The target is a precorrin-2 dehydrogenase/sirohydrochlorin ferrochelatase family protein from an unclassified Thiomicrorhabdus, possibly just one domain of it.

Target sequence: MGYLPIWINIKNEHCLVVGGGSIAARRADQFIKAGAIVTVIAPELKSEMKHHLANGDIVWDVDTFSADTMAHLPHPKYVISAIEDDSITQAVFRYCKHHNIPINVAGQAEICDFMLPAIIDL

Starting antibody Fv, with VH and VL each numbered sequentially: VH: QVQLVQSGGEVKKPGASVKVSCKASGYNATSLNISWVRQAPGQGLEWMGWIDDSLGLENYEQKFQGRVTMTTDTSTGTAYMELRSLTSDDTAVYYCARGKIFRIGTLIILIMQVWGQGTTVTVSS VL: DIQLTQSPDSLAVSLGERATINCKSSQSLFLFMLNKNALAWYQQKPGQPPKLLIYWASKRESGVPDRFSGSGSGTDFTLTISSLQAEDVAVYYCQQSATNNDTFGGGTKVDIK

Structure prediction before any mutation:
């Protein structure tokens, strides 16, 4: 994999996170702190993601991912898939490849188009 | 393809209650979100409220607070709207509808894509 | 409390001609986080339930003919039927979902002249 570290300004850009669990919430937090407009697609949210919802930091699309759910959303600049279901993960991956959207699949570095550095408080 | 099938029409006396059912078919989701909208004869559409069992949320329009109860039975895919203390002003066709849901903080955004056939409720003495 | 005002109350248009229906909101319907206006248009034919035509002010629902289009933003919105057909005789309603208390416009009846 040929990764080049770059700085990208995503302030007010639309970014999508698929999944409502703890991993998804930590990834959404990175986009939120960079000033992105974050949408989360999940049928349910766990407590960490619920905090982002309560703060008004995300749009929650109350659904399971499909190509049809994307028709109701702004076109995302970046997508993160952070869901354990392999069939949904593959659907997100195929959608992103078809539409030339960079994707990160949590836990599967070999198919990611970009990486997020670990969050370390200094 | 989702279809919403409602219970049959009813004639009620003032002071009674009515319970209208709305069954979702052709859809096997674990979540049942239903909006209720009514239309008095010769009048426009009036939103009554919304319920989603998986979110554990319901929201009623102010004028119906205290008189309406919306419930769901996810095992049968059926939603119910009960309106109590009926008056002649409650004579209307009652529709159920479902569709897409988005949330931003406490704001719930609804797109009502699929509608039931309507249930006529007549309240007369 | 968002008020929606439709105009005209009724409209008679010759077959094949353009029909234009306006909806004005007392407050902006723009949702910054979605970059969308929370306005929809419904068609209701006599004895039938409403049918969704347009959502997000301009997005046509699946299966809706191309002659139906929506436009506008903020507080002023328009539904256009580019070439009226006999099956388009109906009452048309706008509806907002920018607050937790959804509101419908009063309706516009469209007839053939």
């Amino acid at each position: 994999m040929g990764y080049l570290p770059i700085w990208i300004n995503i302030k007010n850009e639309h970014c999508l996170v698929v999944g409502g669990g703890s991993i998804a919430a930590r990834r959404a937090d990175q986009f939120i702190k960079a000033g992105a407009i974050v949408t989360v697609i999940a049928p349910e949210l766990k407590s960490e993601m619920k905090h982002h919802l309560a703060n008004g930091d995300i749009v929650w699309d109350v659904d399971t991912f499909s190509a049809d759910t994307m028709a109701h959303l702004p076109h995302p600049k970046y997508v993160i898939s952070a869901i354990e279901d392999d069939s949904i993960t593959q659907a997100v991956f195929r959608y992103c490849k078809h539409h030339n959207i960079p994707i990160n699949v949590a836990g599967q570095a070999e198919i990611c188009d970009f990486m997020l550095p670990a969050i370390i408080d200094l | 393809q989702v279809q919403l099938v409602q219970s049959g029409g009813e004639v009620k006396k003032p002071g009674a209650s009515v319970k209208v059912s709305c069954k979702a078919s052709g859809y096997n989701a674990t979540s049942l979100n239903i909006s209720w909208v009514r239309q008095a004869p010769g009048q426009g559409l009036e939103w009554m409220g919304w319920i989603d069992d998986s979110l554990g949320l319901e929201n009623y329009e102010q004028k119906f607070q205290g008189r309406v109860t919306m419930t769901t039975d996810t095992s049968t895919g059926t939603a119910y709207m009960e309106l109590r203390s009926l008056t002649s002003d409650d004579t209307a066709v009652y529709y159920c509808a479902r569709g897409k849901i988005f949330r931003i903080g406490t704001l719930i955004i609804l797109i009502m894509q699929v509608w039931g056939q309507g249930t006529t409720v007549t309240v007369s003495s | 409390d968002i008020q929606l005002t439709q105009s005209p109350d009724s409209l008679a248009v010759s077959l094949g001609e353009r029909a234009t229906i306006n909806c004005k909101s007392s407050q902006s319907l723009f949702l910054f986080m979605l970059n969308k206006n929370a306005l929809a248009w419904y068609q209701q034919k006599p004895g039938q339930p409403p049918k969704l035509l347009i959502y997000w002010a301009s997005k046509r629902e699946s299966g809706v003919p191309d002659r139906f289009s929506g436009s506008g933003s903020g507080t002023d919105f328009t539904l256009t039927i580019s070439s009226l057909q006999a099956e388009d005789v109906a009452v048309y309603y706008c509806q907002q979902s920018a607050t937790n208390n959804d509101t419908f416009g009063g309706g516009t009846k469209v007839d053939i002249k």

Every structure and every effect on binding here is a computational estimate, not a measurement.

The first mutant, VL L34Y, gives a large loss in predicted affinity. In the starting design, this CDR-L1 leucine rests against target V59. With tyrosine, the complex cannot be modelled reliably, so there are no new contacts to read. A rigid aromatic ring may be too bulky here. The starting design remains the running best.

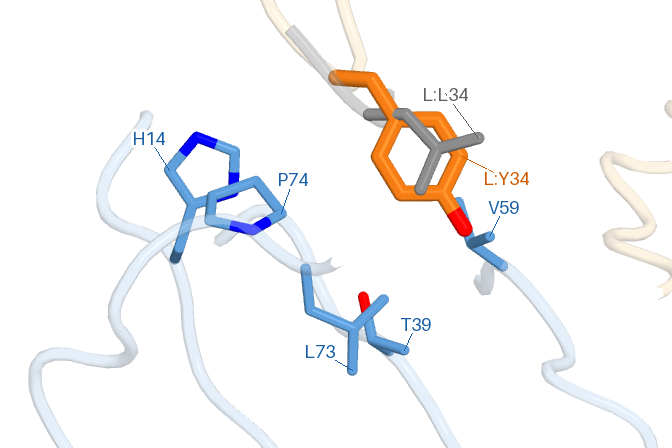
VL L34Y near target V59, L73 and P74, with the old side chain gray, the new one orange and target residues blue. These views use one predicted model apiece and draw its polar contacts as dashes; the text counts only contacts that most of the models share.

Due to VH S31K + VL K36R, the modelled interaction is reinforced. VH position 31, in CDR-H1, makes no lasting target contact as either serine or lysine. In CDR-L1, VL K36 only grazes target L73 and P74, whereas arginine hydrogen-bonds to the L73 backbone and lies against P74. Its guanidinium group is well suited to reaching backbone carbonyls in a loop. That makes arginine the likelier contributor, though this pair alone cannot prove it. Both replacements enter the running best.

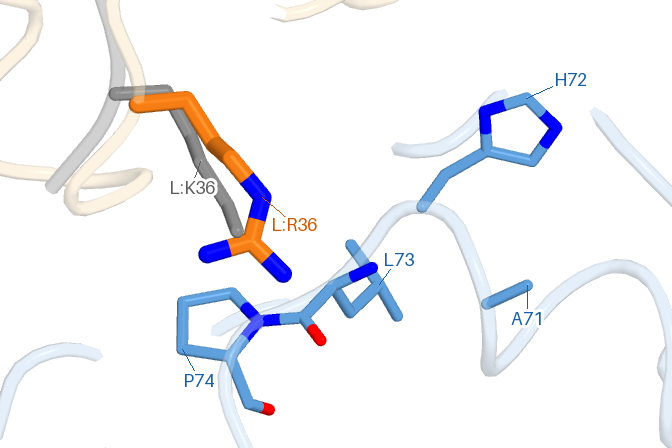
VL K36R beside target A71, H72, L73 and P74.

With VH F102Y + VL F32L, the binder is expected to bind less tightly. VH F102, in CDR-H3, sits against target D61 and H72; tyrosine keeps D61 but trades H72 for V59 and L73. In CDR-L1, VL F32 covers target I37, which the smaller leucine hardly reaches. Either the shifted ring or the thinner hydrophobic contact could be responsible. Neither replacement is kept.

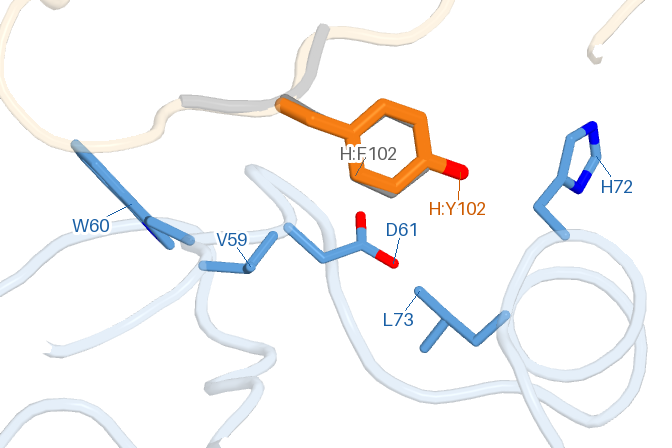
VH F102Y among target V59, D61, H72 and L73.

In silico, VH I101V + VH F102V should sharply lower affinity for the target. At CDR-H3 position 101, valine preserves both the side-chain contact and the backbone hydrogen bond that isoleucine makes with target V62. At 102, valine loses target H72 and only skims the strand from V59 to D61. Removal of the ring looks the more likely cause, although the replacements are not separated. Both are dropped.

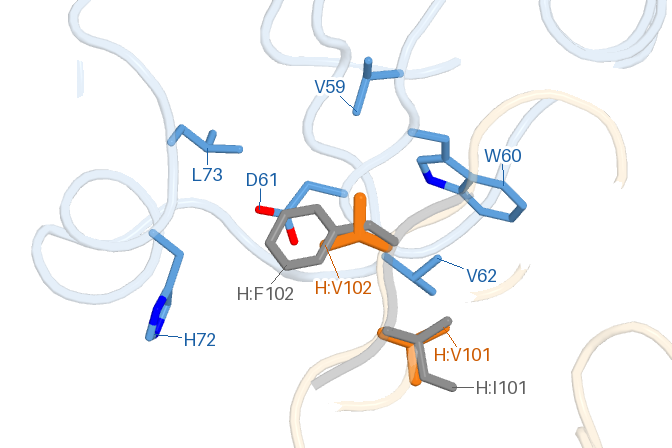
VH I101V + VH F102V along target V59 to V62, with H72 and L73.

My guess from the prediction is that VH G105V greatly weakens binding. This CDR-H3 glycine brushes target L53, G56 and I58, and valine brushes L53, A54 and G56. Such faint contacts do not explain the loss. Glycine permits backbone angles that a beta-branched residue resists, so the loop may need it for its shape. Glycine stays.

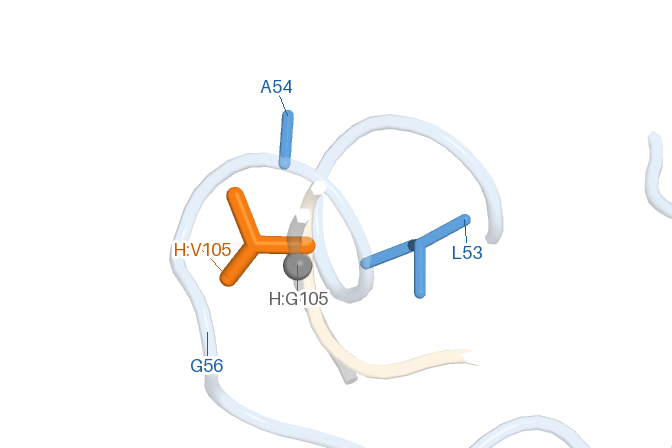
VH G105V next to target L53, A54 and G56.

It seems from the model that the VL R36K mutant binds less strongly than the running best. Lysine gives up the hydrogen bond to the target L73 backbone and the contact with P74, leaving a faint touch on H72. This reversal retains VH K31, so it isolates the value of arginine: positive charge alone is apparently insufficient. Arginine is retained.

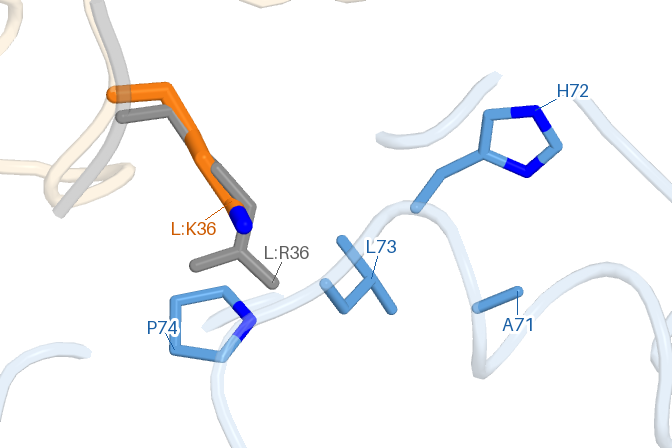
VL R36K beside the target segment A71 to P74.

The mutant VH R103E + VL W56V shows a large drop in predicted affinity. At CDR-H3 position 103, glutamate lies against target L53 and W60 and keeps the backbone hydrogen bond with W60, just as arginine does. In CDR-L2, VL W56 contacts target H72 and hydrogen-bonds to its backbone, while valine has no stable contact. The framework residue VL Y55 gains a hydrogen bond to H72. Losing tryptophan is the visible cost, but a negative charge near target D61 and D63 could also hurt. The pair is discarded.

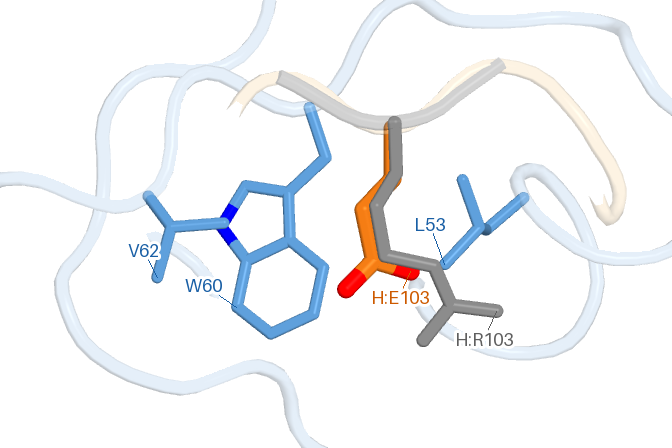
VH R103E with target L53, W60 and V62.

Due to VH I101M + VH R103Q, the predicted interaction grows stronger. Methionine still contacts target V62, glutamine still contacts L53 and W60, and the backbone hydrogen bonds to V62 and W60 persist. Elsewhere, the hydrogen bond from VL W56 moves from the backbone of target H72 to its side chain. These similar contacts leave the gain largely unexplained. Flexible methionine may fit better, or neutral glutamine may suit a hydrophobic patch. Both join the running best.

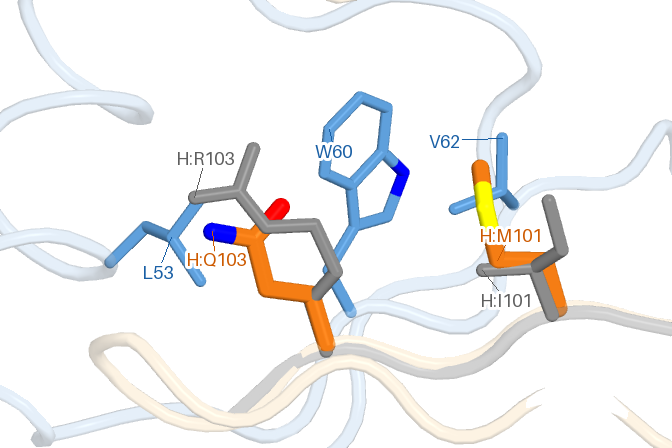
VH I101M + VH R103Q against target L53, W60 and V62.

With VL K59R, the binder is expected to bind about as tightly as before. Lysine and arginine both make only glancing contact with target A71. This CDR-L2 position lies at the rim of the interface, where a conservative swap probably matters little. The running best keeps lysine.

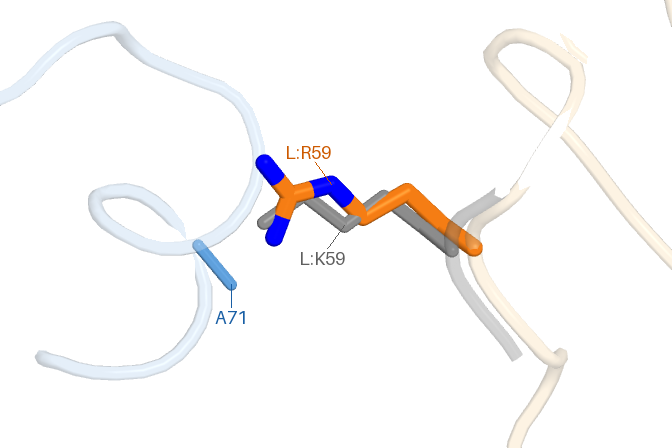
VL K59R near target A71.

In silico, VH I111F + VL N35L should reduce affinity substantially. Beforehand, VH I111 in CDR-H3 just reaches target H72, and VL N35 in CDR-L1 rests on target P74. The mutant yields no trustworthy binding arrangement. Phenylalanine might crowd the region around H72, or leucine might remove polar interactions that shape CDR-L1. Neither is carried forward.

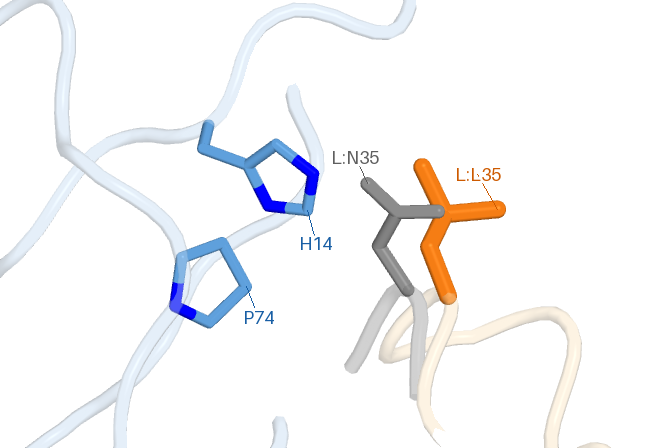
VL N35L with target H14 and P74.

Going by the computation, my guess is that VH F102G + VL Y55L severely weakens binding. Both original aromatic rings lie against target H72, and VH F102 also contacts D61. Without them, the model cannot place the binder with confidence. This is consistent with H72 needing aromatic neighbours, though glycine could also loosen CDR-H3. Both rings stay.

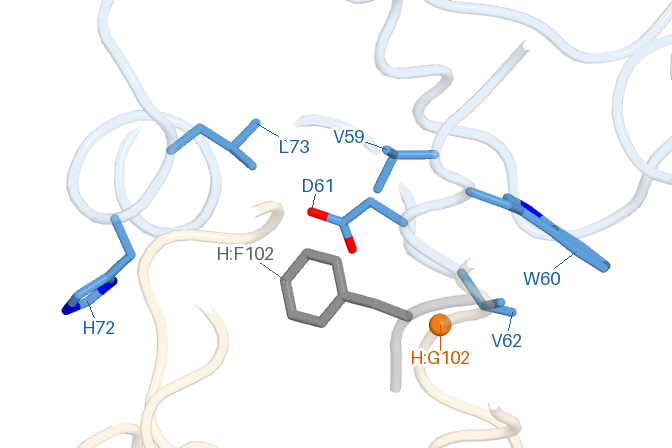
VH F102G near target V59 to V62, H72 and L73.

The VL R36M mutant seems, in the model, to bind far less strongly than the running best. Methionine touches target P74 but cannot supply arginine's hydrogen bond to the L73 backbone. The surroundings shift too: VL M33 loses target I37, VL N35 loses P74, and the VL W56 hydrogen bond returns to the H72 backbone. New contacts from VH F102 to target L73 and from VH Q113 to H72 do not appear to compensate. Length without a hydrogen-bond donor is probably inadequate, and arginine stays.

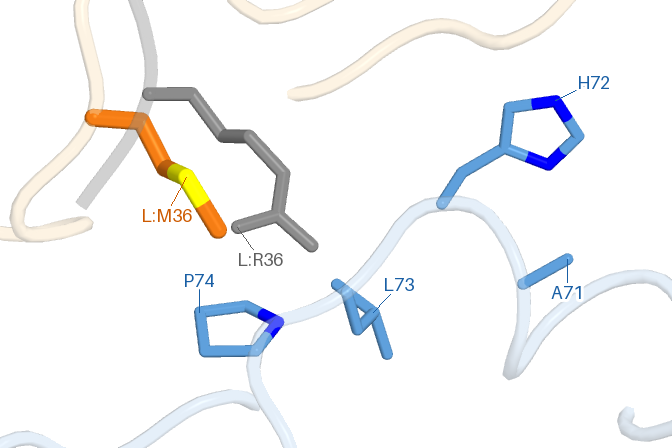
VL R36M alongside target A71, H72, L73 and P74.

The mutant VL L34M brings a gain in predicted affinity. Methionine lies against target V59 as leucine does, and VH K100 in CDR-H3 gains a hydrogen bond to target T69. Given the tyrosine result, this site may prefer a slender, flexible hydrophobic chain that lets neighbouring loops settle. Methionine becomes part of the running best.

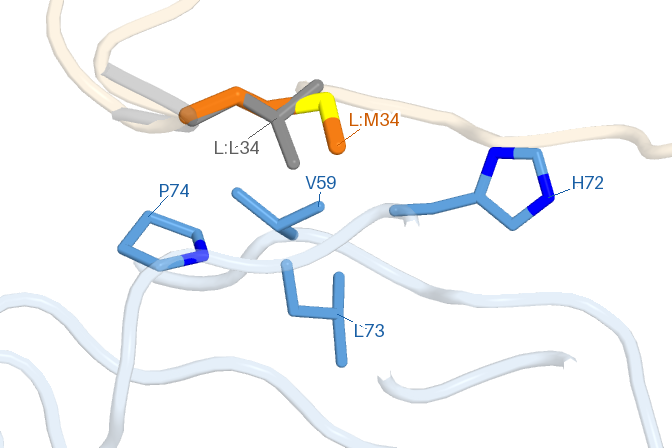
VL L34M with target V59, H72, L73 and P74.

Under VH I111V + VL F32Y, the modelled interaction is essentially undisturbed. Valine, like isoleucine, scarcely meets target H72. Tyrosine keeps the ring on target I37 and adds a hydrogen bond to N12, while VL M33 picks up target D57. Extra contacts need not bring a net gain: an exposed hydrogen bond competes with water, and the replacements might also offset each other. The running best is unchanged.

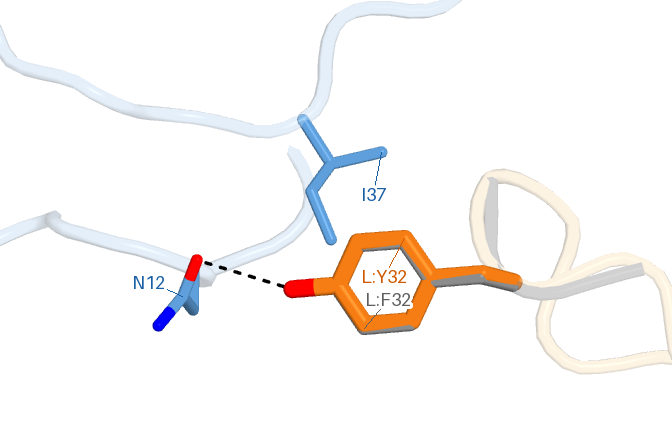
VL F32Y beside target N12 and I37.

With VL R36Y, the binder is expected to hold the target less tightly. In the running best, arginine hydrogen-bonds to the backbones of target H72 and L73. Tyrosine keeps the L73 bond and leans on L73 and P74, but loses the H72 bond. VH F102, VH Q113 and VL W56 rearrange as in the VL R36M mutant, and VH K100 loses target T69. A hydroxyl probably replaces only part of what guanidinium offers, so arginine remains.

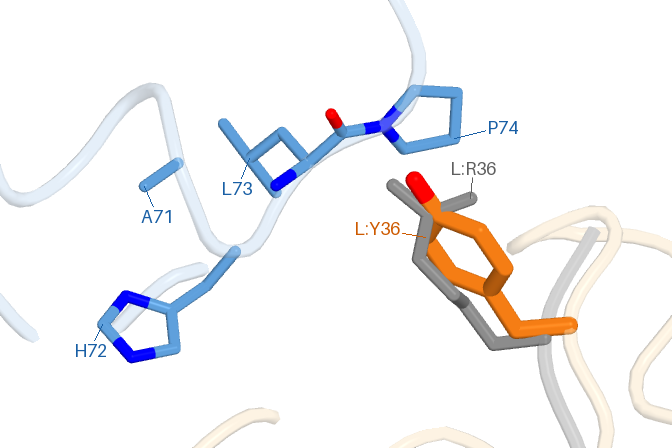
VL R36Y against the target segment A71 to P74.

In silico, VH I104L should lower affinity. Both isomers contact target V59 from CDR-H3, so the contacts do not account for the difference. Beta-branched isoleucine may better support an extended backbone beside the target strand. It is retained.

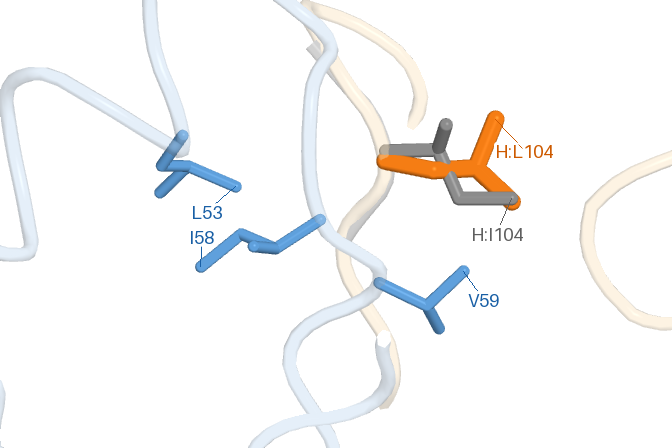
VH I104L near target L53, I58 and V59.

My guess from the modelling is that VH F102K weakens binding considerably. Lysine still lies against target D61 and H72, and adds a salt bridge to D61 and a hydrogen bond to the H72 backbone. However, VH K100 exchanges its D61 salt bridge for one with target D68 and loses T69, while VL R36 loses its bond to the H72 backbone. The new lysine seems to take over partners that were already engaged, at the price of an aromatic surface. Phenylalanine stays.

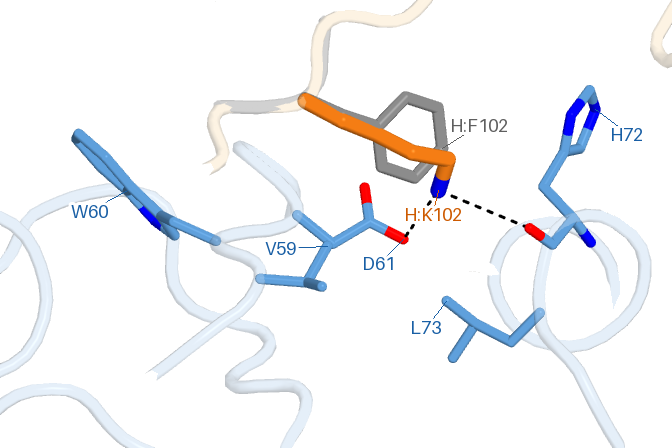
VH F102K among target V59, W60, D61, H72 and L73.

The overall best design carries VH S31K + VH I101M + VH R103Q + VL L34M + VL K36R. Its interface is modelled with confidence, and it is predicted to bind far better than the starting design.

Final sequence: VH: QVQLVQSGGEVKKPGASVKVSCKASGYNATKLNISWVRQAPGQGLEWMGWIDDSLGLENYEQKFQGRVTMTTDTSTGTAYMELRSLTSDDTAVYYCARGKMFQIGTLIILIMQVWGQGTTVTVSS VL: DIQLTQSPDSLAVSLGERATINCKSSQSLFLFMMNRNALAWYQQKPGQPPKLLIYWASKRESGVPDRFSGSGSGTDFTLTISSLQAEDVAVYYCQQSATNNDTFGGGTKVDIK

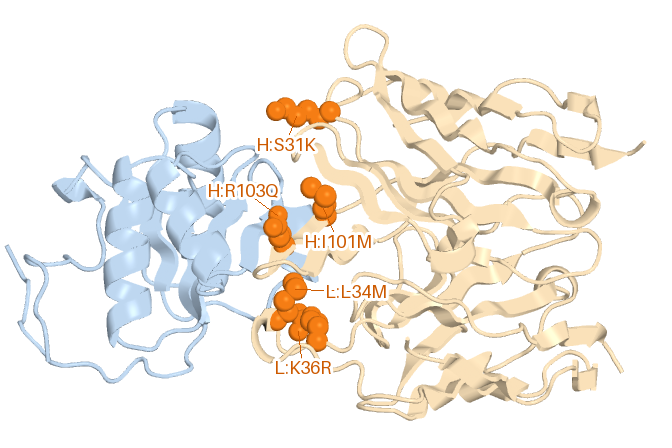
The whole final complex, with the target pale blue, the binder pale orange and side chains that differ from the start as orange spheres.

For this target, the predictions favor a CDR-H3 that pairs with the strand through backbone hydrogen bonds, from VH 101 to target V62 and from VH 103 to target W60. Methionine and glutamine are favored there as a pair. VH K100 supplies the positive charge for target D61 and D63, and VH L55 rests on target W60. The hydrophobic patch at target I37, I58 and V59 suits VH I104, a ring at VL 32, and methionines at VL 33 and 34. Around target H72, the favored arrangement is aromatic, with VH F102, VL Y55 and VL W56, while VL R36 hydrogen-bonds to the backbone of target H72 and L73.

The predictions argue against tyrosine at VL 34, leucine at VH 104, valine in place of VH G105, and lysine, methionine or tyrosine at VL 36. They also disfavor stripping the rings from around target H72, even in exchange for a new salt bridge.